# Fitting a minibinder to a bacterial peptidase domain

The starting design was a 79-residue minibinder for which no reliable placement on its target could be predicted. That target was a peptidase S24/S26A/S26B/S26C domain-containing protein from an Actinomycetes bacterium. Nothing was measured here: all structures and outcomes came from computational prediction.

Target sequence: MTALTTIQIIGPSMEPCLRNNDVWVAKPGKVAHPGQIIVFREPGRPELLSVKRIDRATTDGWWVVADNPVGAIDSEQFGAVPFDAVVARLLFRIRPLFRRS

Starting binder sequence: DGEVVIYPYTERFYEDGEEPNGILVPLTVKDEKELKSIIKSILKILKKNLGYESAKYKVTYIDEKTANVLFILKLKPKN

Predicted starting complex, target first:
Amino acid sequence: MTALTTIQIIGPSMEPCLRNNDVWVAKPGKVAHPGQIIVFREPGRPELLSVKRIDRATTDGWWVVADNPVGAIDSEQFGAVPFDAVVARLLFRIRPLFRRS
Amino acid sequence: DGEVVIYPYTERFYEDGEEPNGILVPLTVKDEKELKSIIKSILKILKKNLGYESAKYKVTYIDEKTANVLFILKLKPKN
Repeated sequence: MTALTTIQIIGPSMEPCLRNNDVWVAKPGKVAHPGQIIVFREPGRPELLSVKRIDRATTDGWWVVADNPVGAIDSEQFGAVPFDAVVARLLFRIRPLFRRS
Repeated sequence: DGEVVIYPYTERFYEDGEEPNGILVPLTVKDEKELKSIIKSILKILKKNLGYESAKYKVTYIDEKTANVLFILKLKPKN
């Protein structure tokens, strides 16, 4: 049995796909694949829950990238995200219901 | 930057083992008509993405324009 959860996005690093204050349904767990957006404990700062897109697998974990690279902190700065540091993967947005581009 | 807030949801404890998936959605609405319209739209989104067998929801008003809506889903077996 695996519960679903909701998360609120904070900050601009995943624009335009995720915008500040978006609410998404997420699947808790460590299962993830390239192209998916994951919530994870940031390497070196495990108290911080971050959201980024998986670019690729490496031997040390997932290499993650920001969809909005301007000023973003991603694997270029903190390296691969260990596979066990993944907390959840994003499924779909429920707020806002409608978005013009 | 790039942080998330995980909304805690209130998990109900049922002694008979009924443990539906609960999805808590905070809403700000103008009136009850808008609330019902938004709930209907969210149910469509949940049906499309999760394929639930049945759904219930419970509205808890926080103030005149803010409510938490808990969606309780019974998901179809995967096989």

Each candidate was made from the running best and compared with it. Target residues are identified as such below, and all others belong to the binder.

## Helix 1 and strand 2

The first candidate carried p.Ile38Tyr in helix 1. With the starting design unplaced, Ile38 had no assignable contacts. Predicted affinity increased, and the candidate became the running best. Tyr38 lay against target Leu97, in a loop near the C terminus. Its broad ring may have covered that leucine better than a short, branched side chain could.

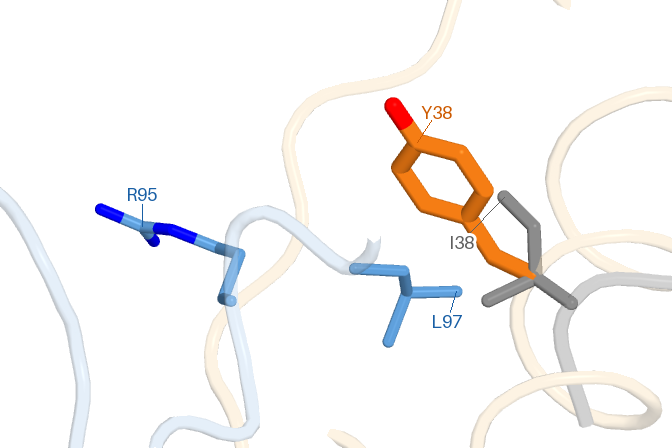
The p.Ile38Tyr substitution beside target Arg95 and Leu97, with the old side chain gray, the new one orange and target residues blue. Here and below, any dashes link polar atoms that lie close in one sampled model; only those that persist from model to model count as bonds in the text.

Next came p.Thr10Leu/p.Ile23Leu. Loop residue Thr10 had no consistent partner, while Ile23 in strand 2 touched target Leu4, Thr6 and Val25. The pair increased predicted affinity and was carried forward. Leu10 remained unengaged, but Leu23 kept the old contacts and added target Thr5. Elsewhere, Ile45 lost target Ile94 and Leu75 lost target Thr2. Leucine branches farther from the backbone than isoleucine and may have fitted this patch better, although neither substitution was tested alone.

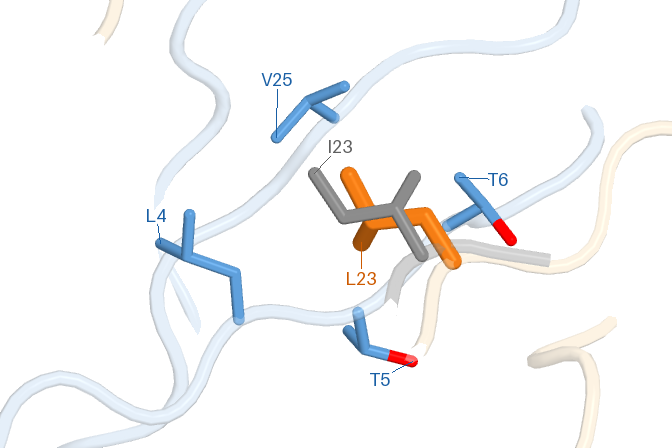
The p.Ile23Leu substitution with target Leu4, Thr5, Thr6 and Val25.

In helix 1, p.Ile45Trp replaced a side chain that rested on target Phe92 and Leu97. Predicted affinity decreased sharply, so the running best stood. The binder could no longer be placed reliably, which suggested that the bulky indole was hard to accommodate in this version of the design.

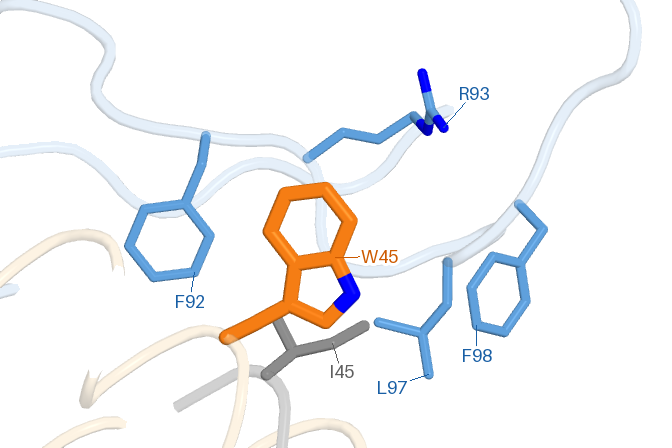
The p.Ile45Trp substitution near target Phe92, Arg93, Leu97 and Phe98.

The candidate p.Ile45Trp/p.Glu64Asp combined the same replacement with a shorter acid at Glu64, a loop residue without lasting target contacts. Again there was a large decrease in predicted affinity, and neither substitution was kept. The placement remained uncertain; shortening the loop side chain evidently did not offset the tryptophan.

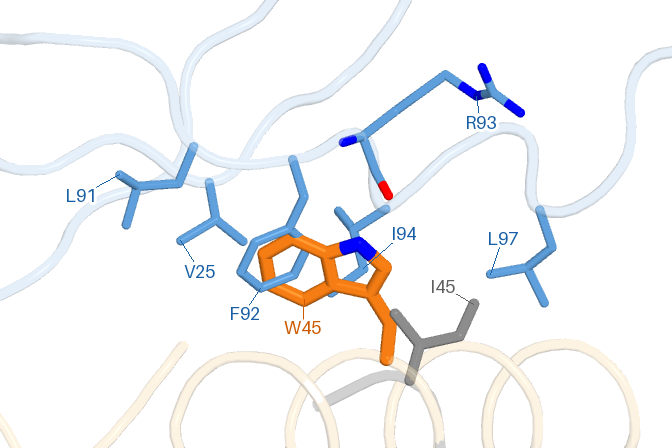
The p.Ile45Trp substitution, overlaid on the earlier design's pose, near target Phe92, Arg93, Ile94 and Leu97.

With p.Leu27Thr/p.Asn49Leu, both strand and helix were altered. Leu27 had leaned on target Arg95, and Asn49 on target Phe92. Predicted affinity decreased greatly, and the pair was dropped. No dependable arrangement emerged. Threonine may have been too short to reach the nonpolar stem of the arginine, but the loss of the polar amide at position 49 could also have mattered.

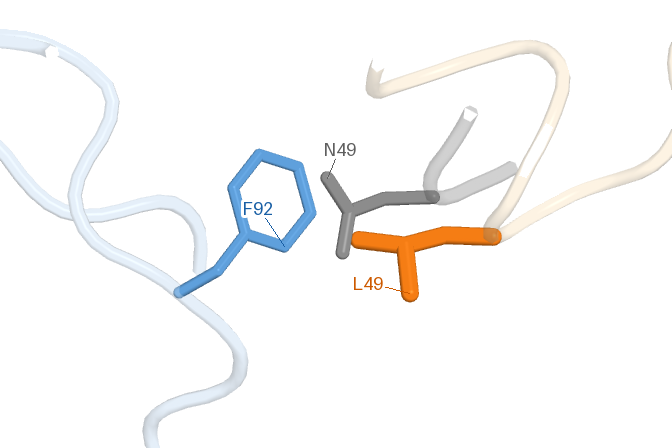
The p.Asn49Leu substitution beside target Phe92.

The helix face was changed by p.Ile42Val/p.Leu46Glu. Ile42 had contacted target Ile94 and Leu97, and Leu46 had contacted target Phe92 and Ile94. A steep decrease in predicted affinity left the running best in place. The candidate had no well-defined position on the target. Burying a carboxylate against hydrocarbon is costly, making Glu46 a plausible cause, though the smaller valine may also have loosened the packing.

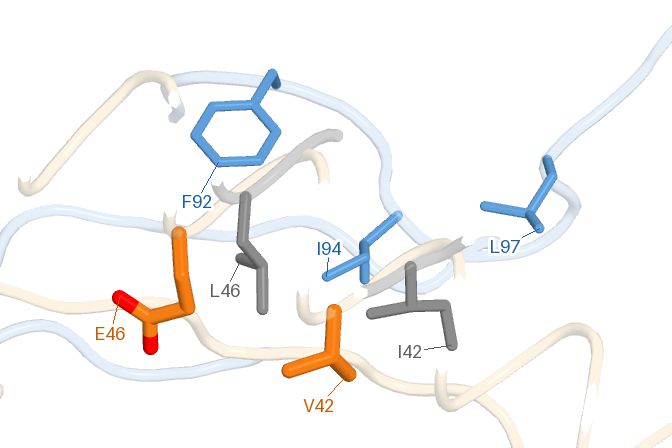
The p.Ile42Val/p.Leu46Glu substitutions, overlaid on the earlier design's pose, with target Phe92, Ile94 and Leu97.

On its own, p.Leu27Trp enlarged the side chain lying against target Arg95. Predicted affinity decreased, and leucine was retained. Trp27 still touched the arginine, while Ser41 gained target Leu97 and Leu46 lost target Ile94. The larger ring found no new partner and may instead have shifted how the helix sat.

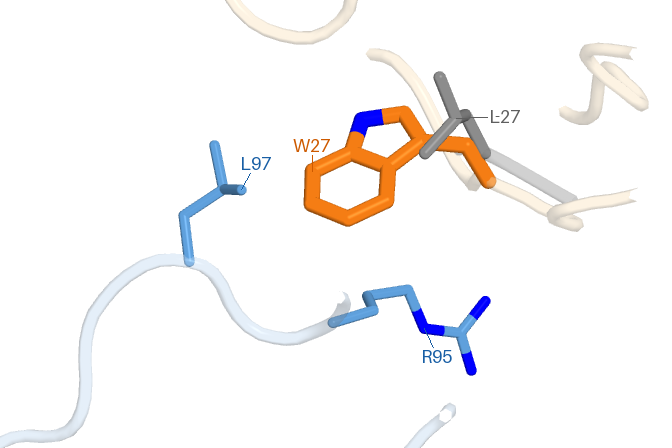
The p.Leu27Trp substitution with target Arg95 and Leu97.

The substitution p.Leu23Glu put an acid where leucine had met target Leu4, Thr5, Thr6 and Val25. It greatly decreased predicted affinity and was discarded. The binder lost its defined placement, probably because this largely nonpolar patch offered no positive charge to compensate for stripping water from glutamate.

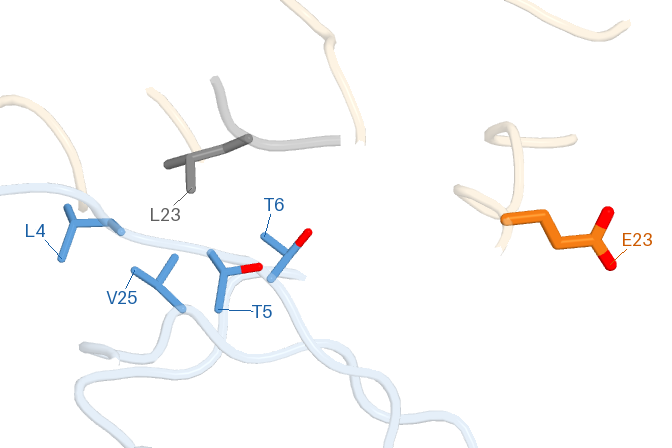
The p.Leu23Glu substitution, overlaid on the earlier design's pose, with target Leu4, Thr5, Thr6 and Val25.

## The loops, strand 1 and the helix face

Two loop residues, neither in steady contact with the target, were replaced in p.Leu10Pro/p.Gly51Asp. Predicted affinity increased, giving a new running best. Pro10 and Asp51 made no steady contacts either. However, Glu3 in strand 1 gained a backbone-to-backbone hydrogen bond with target Leu49, packing against target Ser50 and a hydrogen bond to the backbone of target Val51. Ile42 lost target Leu97. Introducing proline and removing glycine both restrict a backbone, so the loops may have positioned the binding surface differently. Their separate contributions were unknown.

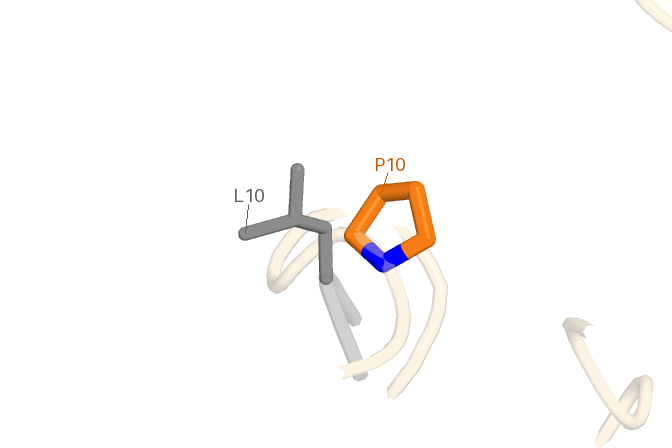
The p.Leu10Pro substitution, with no target residue near enough to be drawn.

In this running best, Ile45 touched only target Phe92, and p.Ile45Met gave it a longer, more flexible side chain. Predicted affinity was essentially unchanged, so isoleucine stayed. Met45 reached both target Phe92 and Leu97, Tyr7 gained target Val23, and Ile42 regained target Leu97. Meanwhile, Tyr38 lost target Arg95 and Ser41 lost target Leu97. The gains and losses may have roughly cancelled.

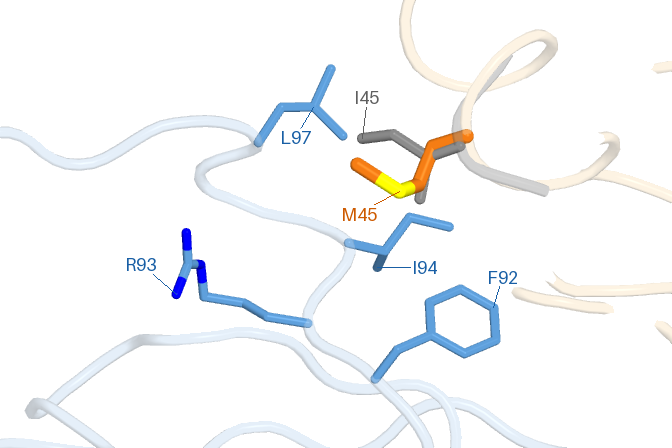
The p.Ile45Met substitution with target Phe92, Arg93, Ile94 and Leu97.

In strand 1, p.Val5Ile altered a residue that paired its backbone with target Gln8 and packed against target Ile10. There was no appreciable change in predicted affinity, and the running best was kept. Ile5 made the same contacts. Both side chains suit a strand, and the hydrogen bonding involved only main-chain atoms, so an extra carbon probably had little to add.

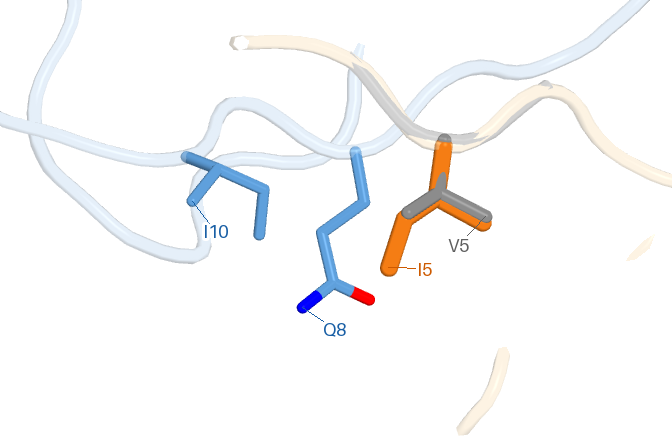
The p.Val5Ile substitution beside target Gln8 and Ile10.

The candidate p.Tyr38Asn removed the ring that by then lay against target Arg95 and Leu97. This decreased predicted affinity, and tyrosine remained. Asn38 kept only the leucine contact. Strand 1 also rearranged: Gly2 gained backbone hydrogen bonds with target Ile10 and Val51, while Glu3 gained target Leu48 but lost target Ser13, Leu49 and Ser50. A small amide probably could not replace the ring's packing surface.

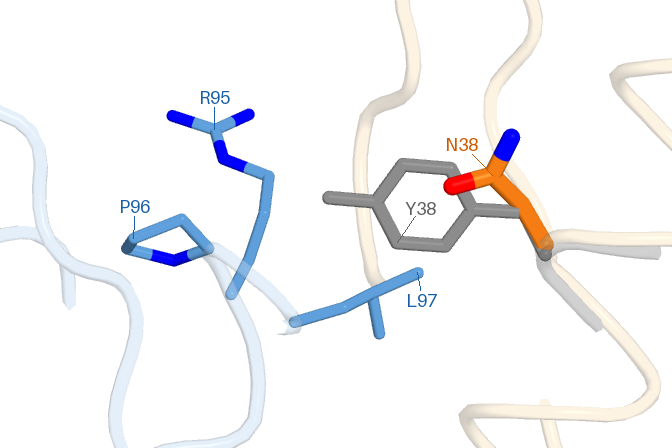
The p.Tyr38Asn substitution with target Arg95, Pro96 and Leu97.

The substitution p.Leu23Glu was then tried with the altered loops present. Leu23 still contacted target Leu4, Thr5, Thr6 and Val25. As before, predicted affinity decreased sharply and the substitution was rejected. Once more no trustworthy placement was found, strengthening the inference that this patch tolerated a negative charge poorly.

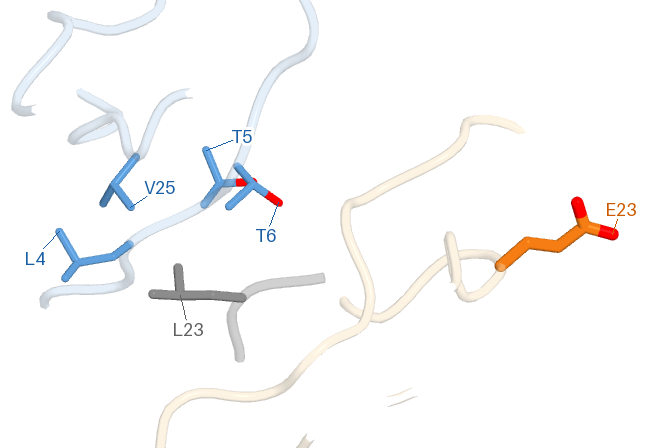
The p.Leu23Glu substitution, superimposed on the earlier design's pose, beside target Leu4, Thr5, Thr6 and Val25.

In p.Asn21Arg/p.Tyr38Glu, charged residues replaced loop residue Asn21, which hydrogen-bonded to the backbone of target Leu4, and Tyr38, which touched target Arg95 and Leu97. The result was a large decrease in predicted affinity, and neither was retained. Arg21 lay against target Met1 instead, and Glu38 formed a salt bridge with target Arg95. Pro26, Ile42 and Ile45 gained target Val23, Arg95 and Leu97, respectively, while Glu3 lost target Ser13, Leu49 and Ser50. The new contacts, salt bridge included, apparently did not repay the lost hydrogen bonding and ring packing, although the cost could not be divided between the substitutions.

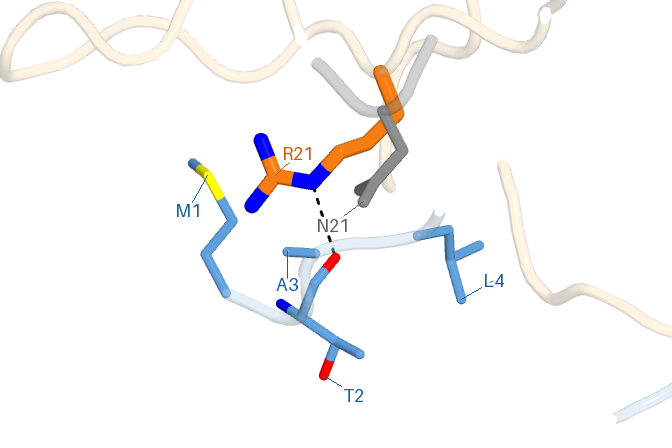
The p.Asn21Arg substitution near target Met1, Thr2, Ala3 and Leu4.

## Along the target's C-terminal segment

Another candidate returned to p.Ile45Trp, with Ile45 now contacting only target Phe92. Predicted affinity increased, and this became the running best. Trp45 spanned target Phe92 and Leu97 and hydrogen-bonded to the backbone of target Arg93. Pro20 gained target Ala3 and Ile42 regained target Leu97, whereas Tyr38 lost target Arg95 and Ser41 lost target Leu97.

An indole offers both a broad nonpolar face and a hydrogen bond donor, which probably suited this mixture of hydrophobic side chains and accessible backbone. Yet the same substitution had earlier caused a large predicted loss. The two backgrounds differed only by p.Leu10Pro/p.Gly51Asp, so its effect depended on one or both loop changes, perhaps through the seating of the helix.

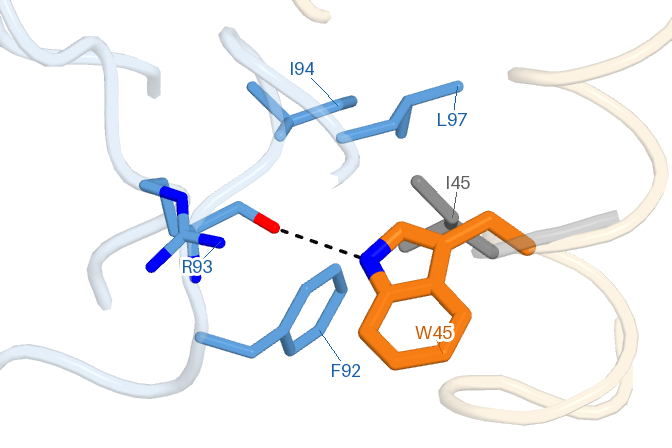
The p.Ile45Trp substitution with target Phe92, Arg93, Ile94 and Leu97.

With Trp45 in place, p.Tyr38Ser shortened a side chain whose remaining partner was target Leu97. A decrease in predicted affinity followed, so Tyr38 was kept. Ser38 made no persistent contact, and Pro20 lost target Ala3, although Trp45 gained target Ile94. Like asparagine, serine seemed too small and polar to stand in for the ring.

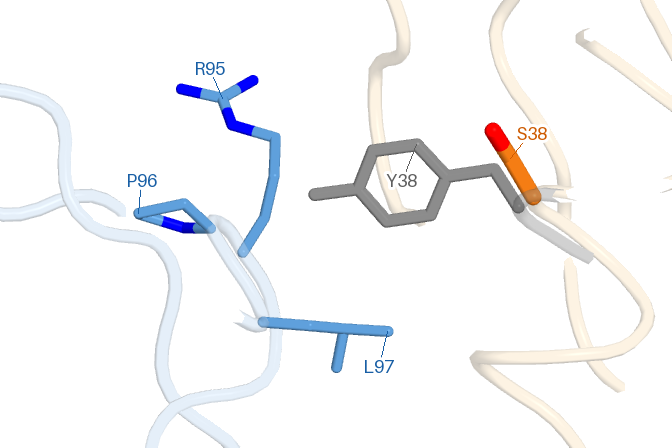
The p.Tyr38Ser substitution near target Arg95, Pro96 and Leu97.

## Strand 1 and the target's sheet

The pair p.Val4Ile/p.Leu27Phe enlarged two hydrophobic residues. Val4 had nestled among target Ile7, Val39 and Val51, and Leu27 had rested on target Arg95. Predicted affinity decreased steeply, and the running best stood. The candidate could not be positioned with confidence. Isoleucine may have crowded a snug site, or phenylalanine may have fitted poorly where tryptophan had already been disfavored.

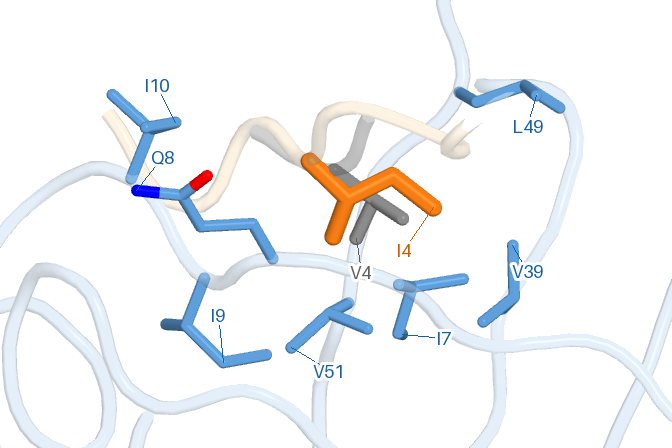
The p.Val4Ile substitution among target residues including Ile7, Val39 and Val51.

In p.Ile6Thr/p.Leu50Met, the replaced residues were Ile6, which touched target Ile7 and Leu49, and helix residue Leu50, which bridged target Leu4 and Phe92. Together the substitutions greatly decreased predicted affinity and were set aside. No reliable complex was predicted. Threonine would have brought a hydroxyl and less nonpolar surface to a hydrophobic site, but the more flexible methionine may also have contributed.

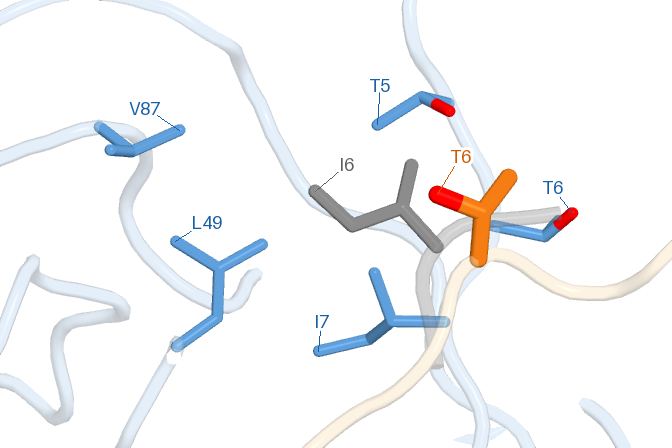
The p.Ile6Thr substitution with target Thr5, Thr6, Ile7, Leu49 and Val87.

The candidate p.Glu3Gln/p.Pro10Val changed Glu3, whose backbone paired with target Ile10, and Pro10, which only grazed target Leu4. Predicted affinity decreased by a wide margin, and neither substitution was adopted. Gln3 lacked that backbone pairing and merely brushed target Ser50, Val10 made marginal contact with target Thr6, and Pro20 lost target Ala3. Removing the charge, loosening the loop or both may have displaced strand 1.

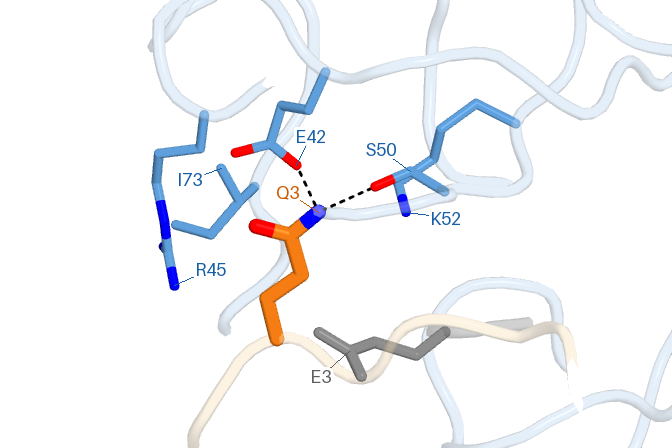
The p.Glu3Gln substitution, with the earlier binder overlaid on the new pose, near target Glu42, Arg45, Ser50, Lys52 and Ile73.

## The whole interface

The best design overall was p.Thr10Pro/p.Ile23Leu/p.Ile38Tyr/p.Ile45Trp/p.Gly51Asp. Its predicted affinity had increased greatly over the start, and its interface was modelled with confidence.

Final binder sequence: DGEVVIYPYPERFYEDGEEPNGLLVPLTVKDEKELKSYIKSILKWLKKNLDYESAKYKVTYIDEKTANVLFILKLKPKN

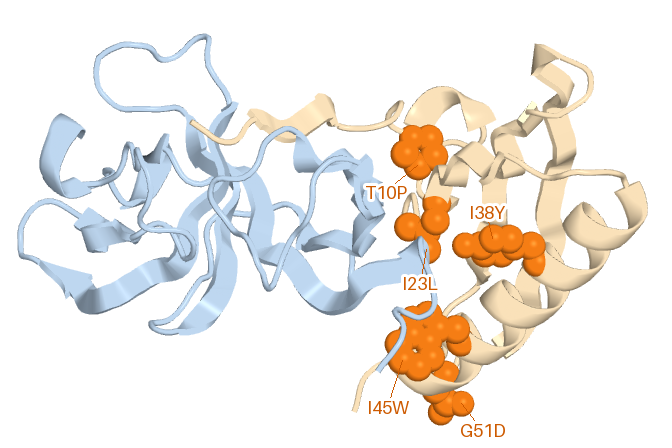
The final complex, with the target pale blue, the binder pale orange and side chains that differ from the start shown as orange spheres.

The predictions favored a binder that combined strand pairing with hydrophobic packing. Glu3, Val5 and Tyr7 paired through their backbones with target Ile10, Gln8 and Thr6, while Val4 and Ile6 supplied branched nonpolar side chains around target Ile7. Position 5 accepted valine or isoleucine. Pro20 and Asn21 hydrogen-bonded to the backbone of target Leu4. In strand 2, the favored design had leucine at position 23, against target Leu4 and Val25, and at position 27, against target Arg95.

On the helix, the predictions favored aliphatic Ile42, Leu46 and Leu50 and aromatic Tyr38 and Trp45 across the surface formed by target Phe92, Ile94 and Leu97. Tryptophan helped only in the design carrying Pro10 and Asp51, even though neither loop residue held the target steadily.

The clearest things to avoid, according to the predictions, were an acid at position 23, a small polar residue at 38 and tryptophan at 27. Evidence against acids at 38 or 46, extra bulk at 4, a polar residue at 6, or replacing Glu3, Pro10 or Asn21 was less direct, because each came from a candidate with a second substitution.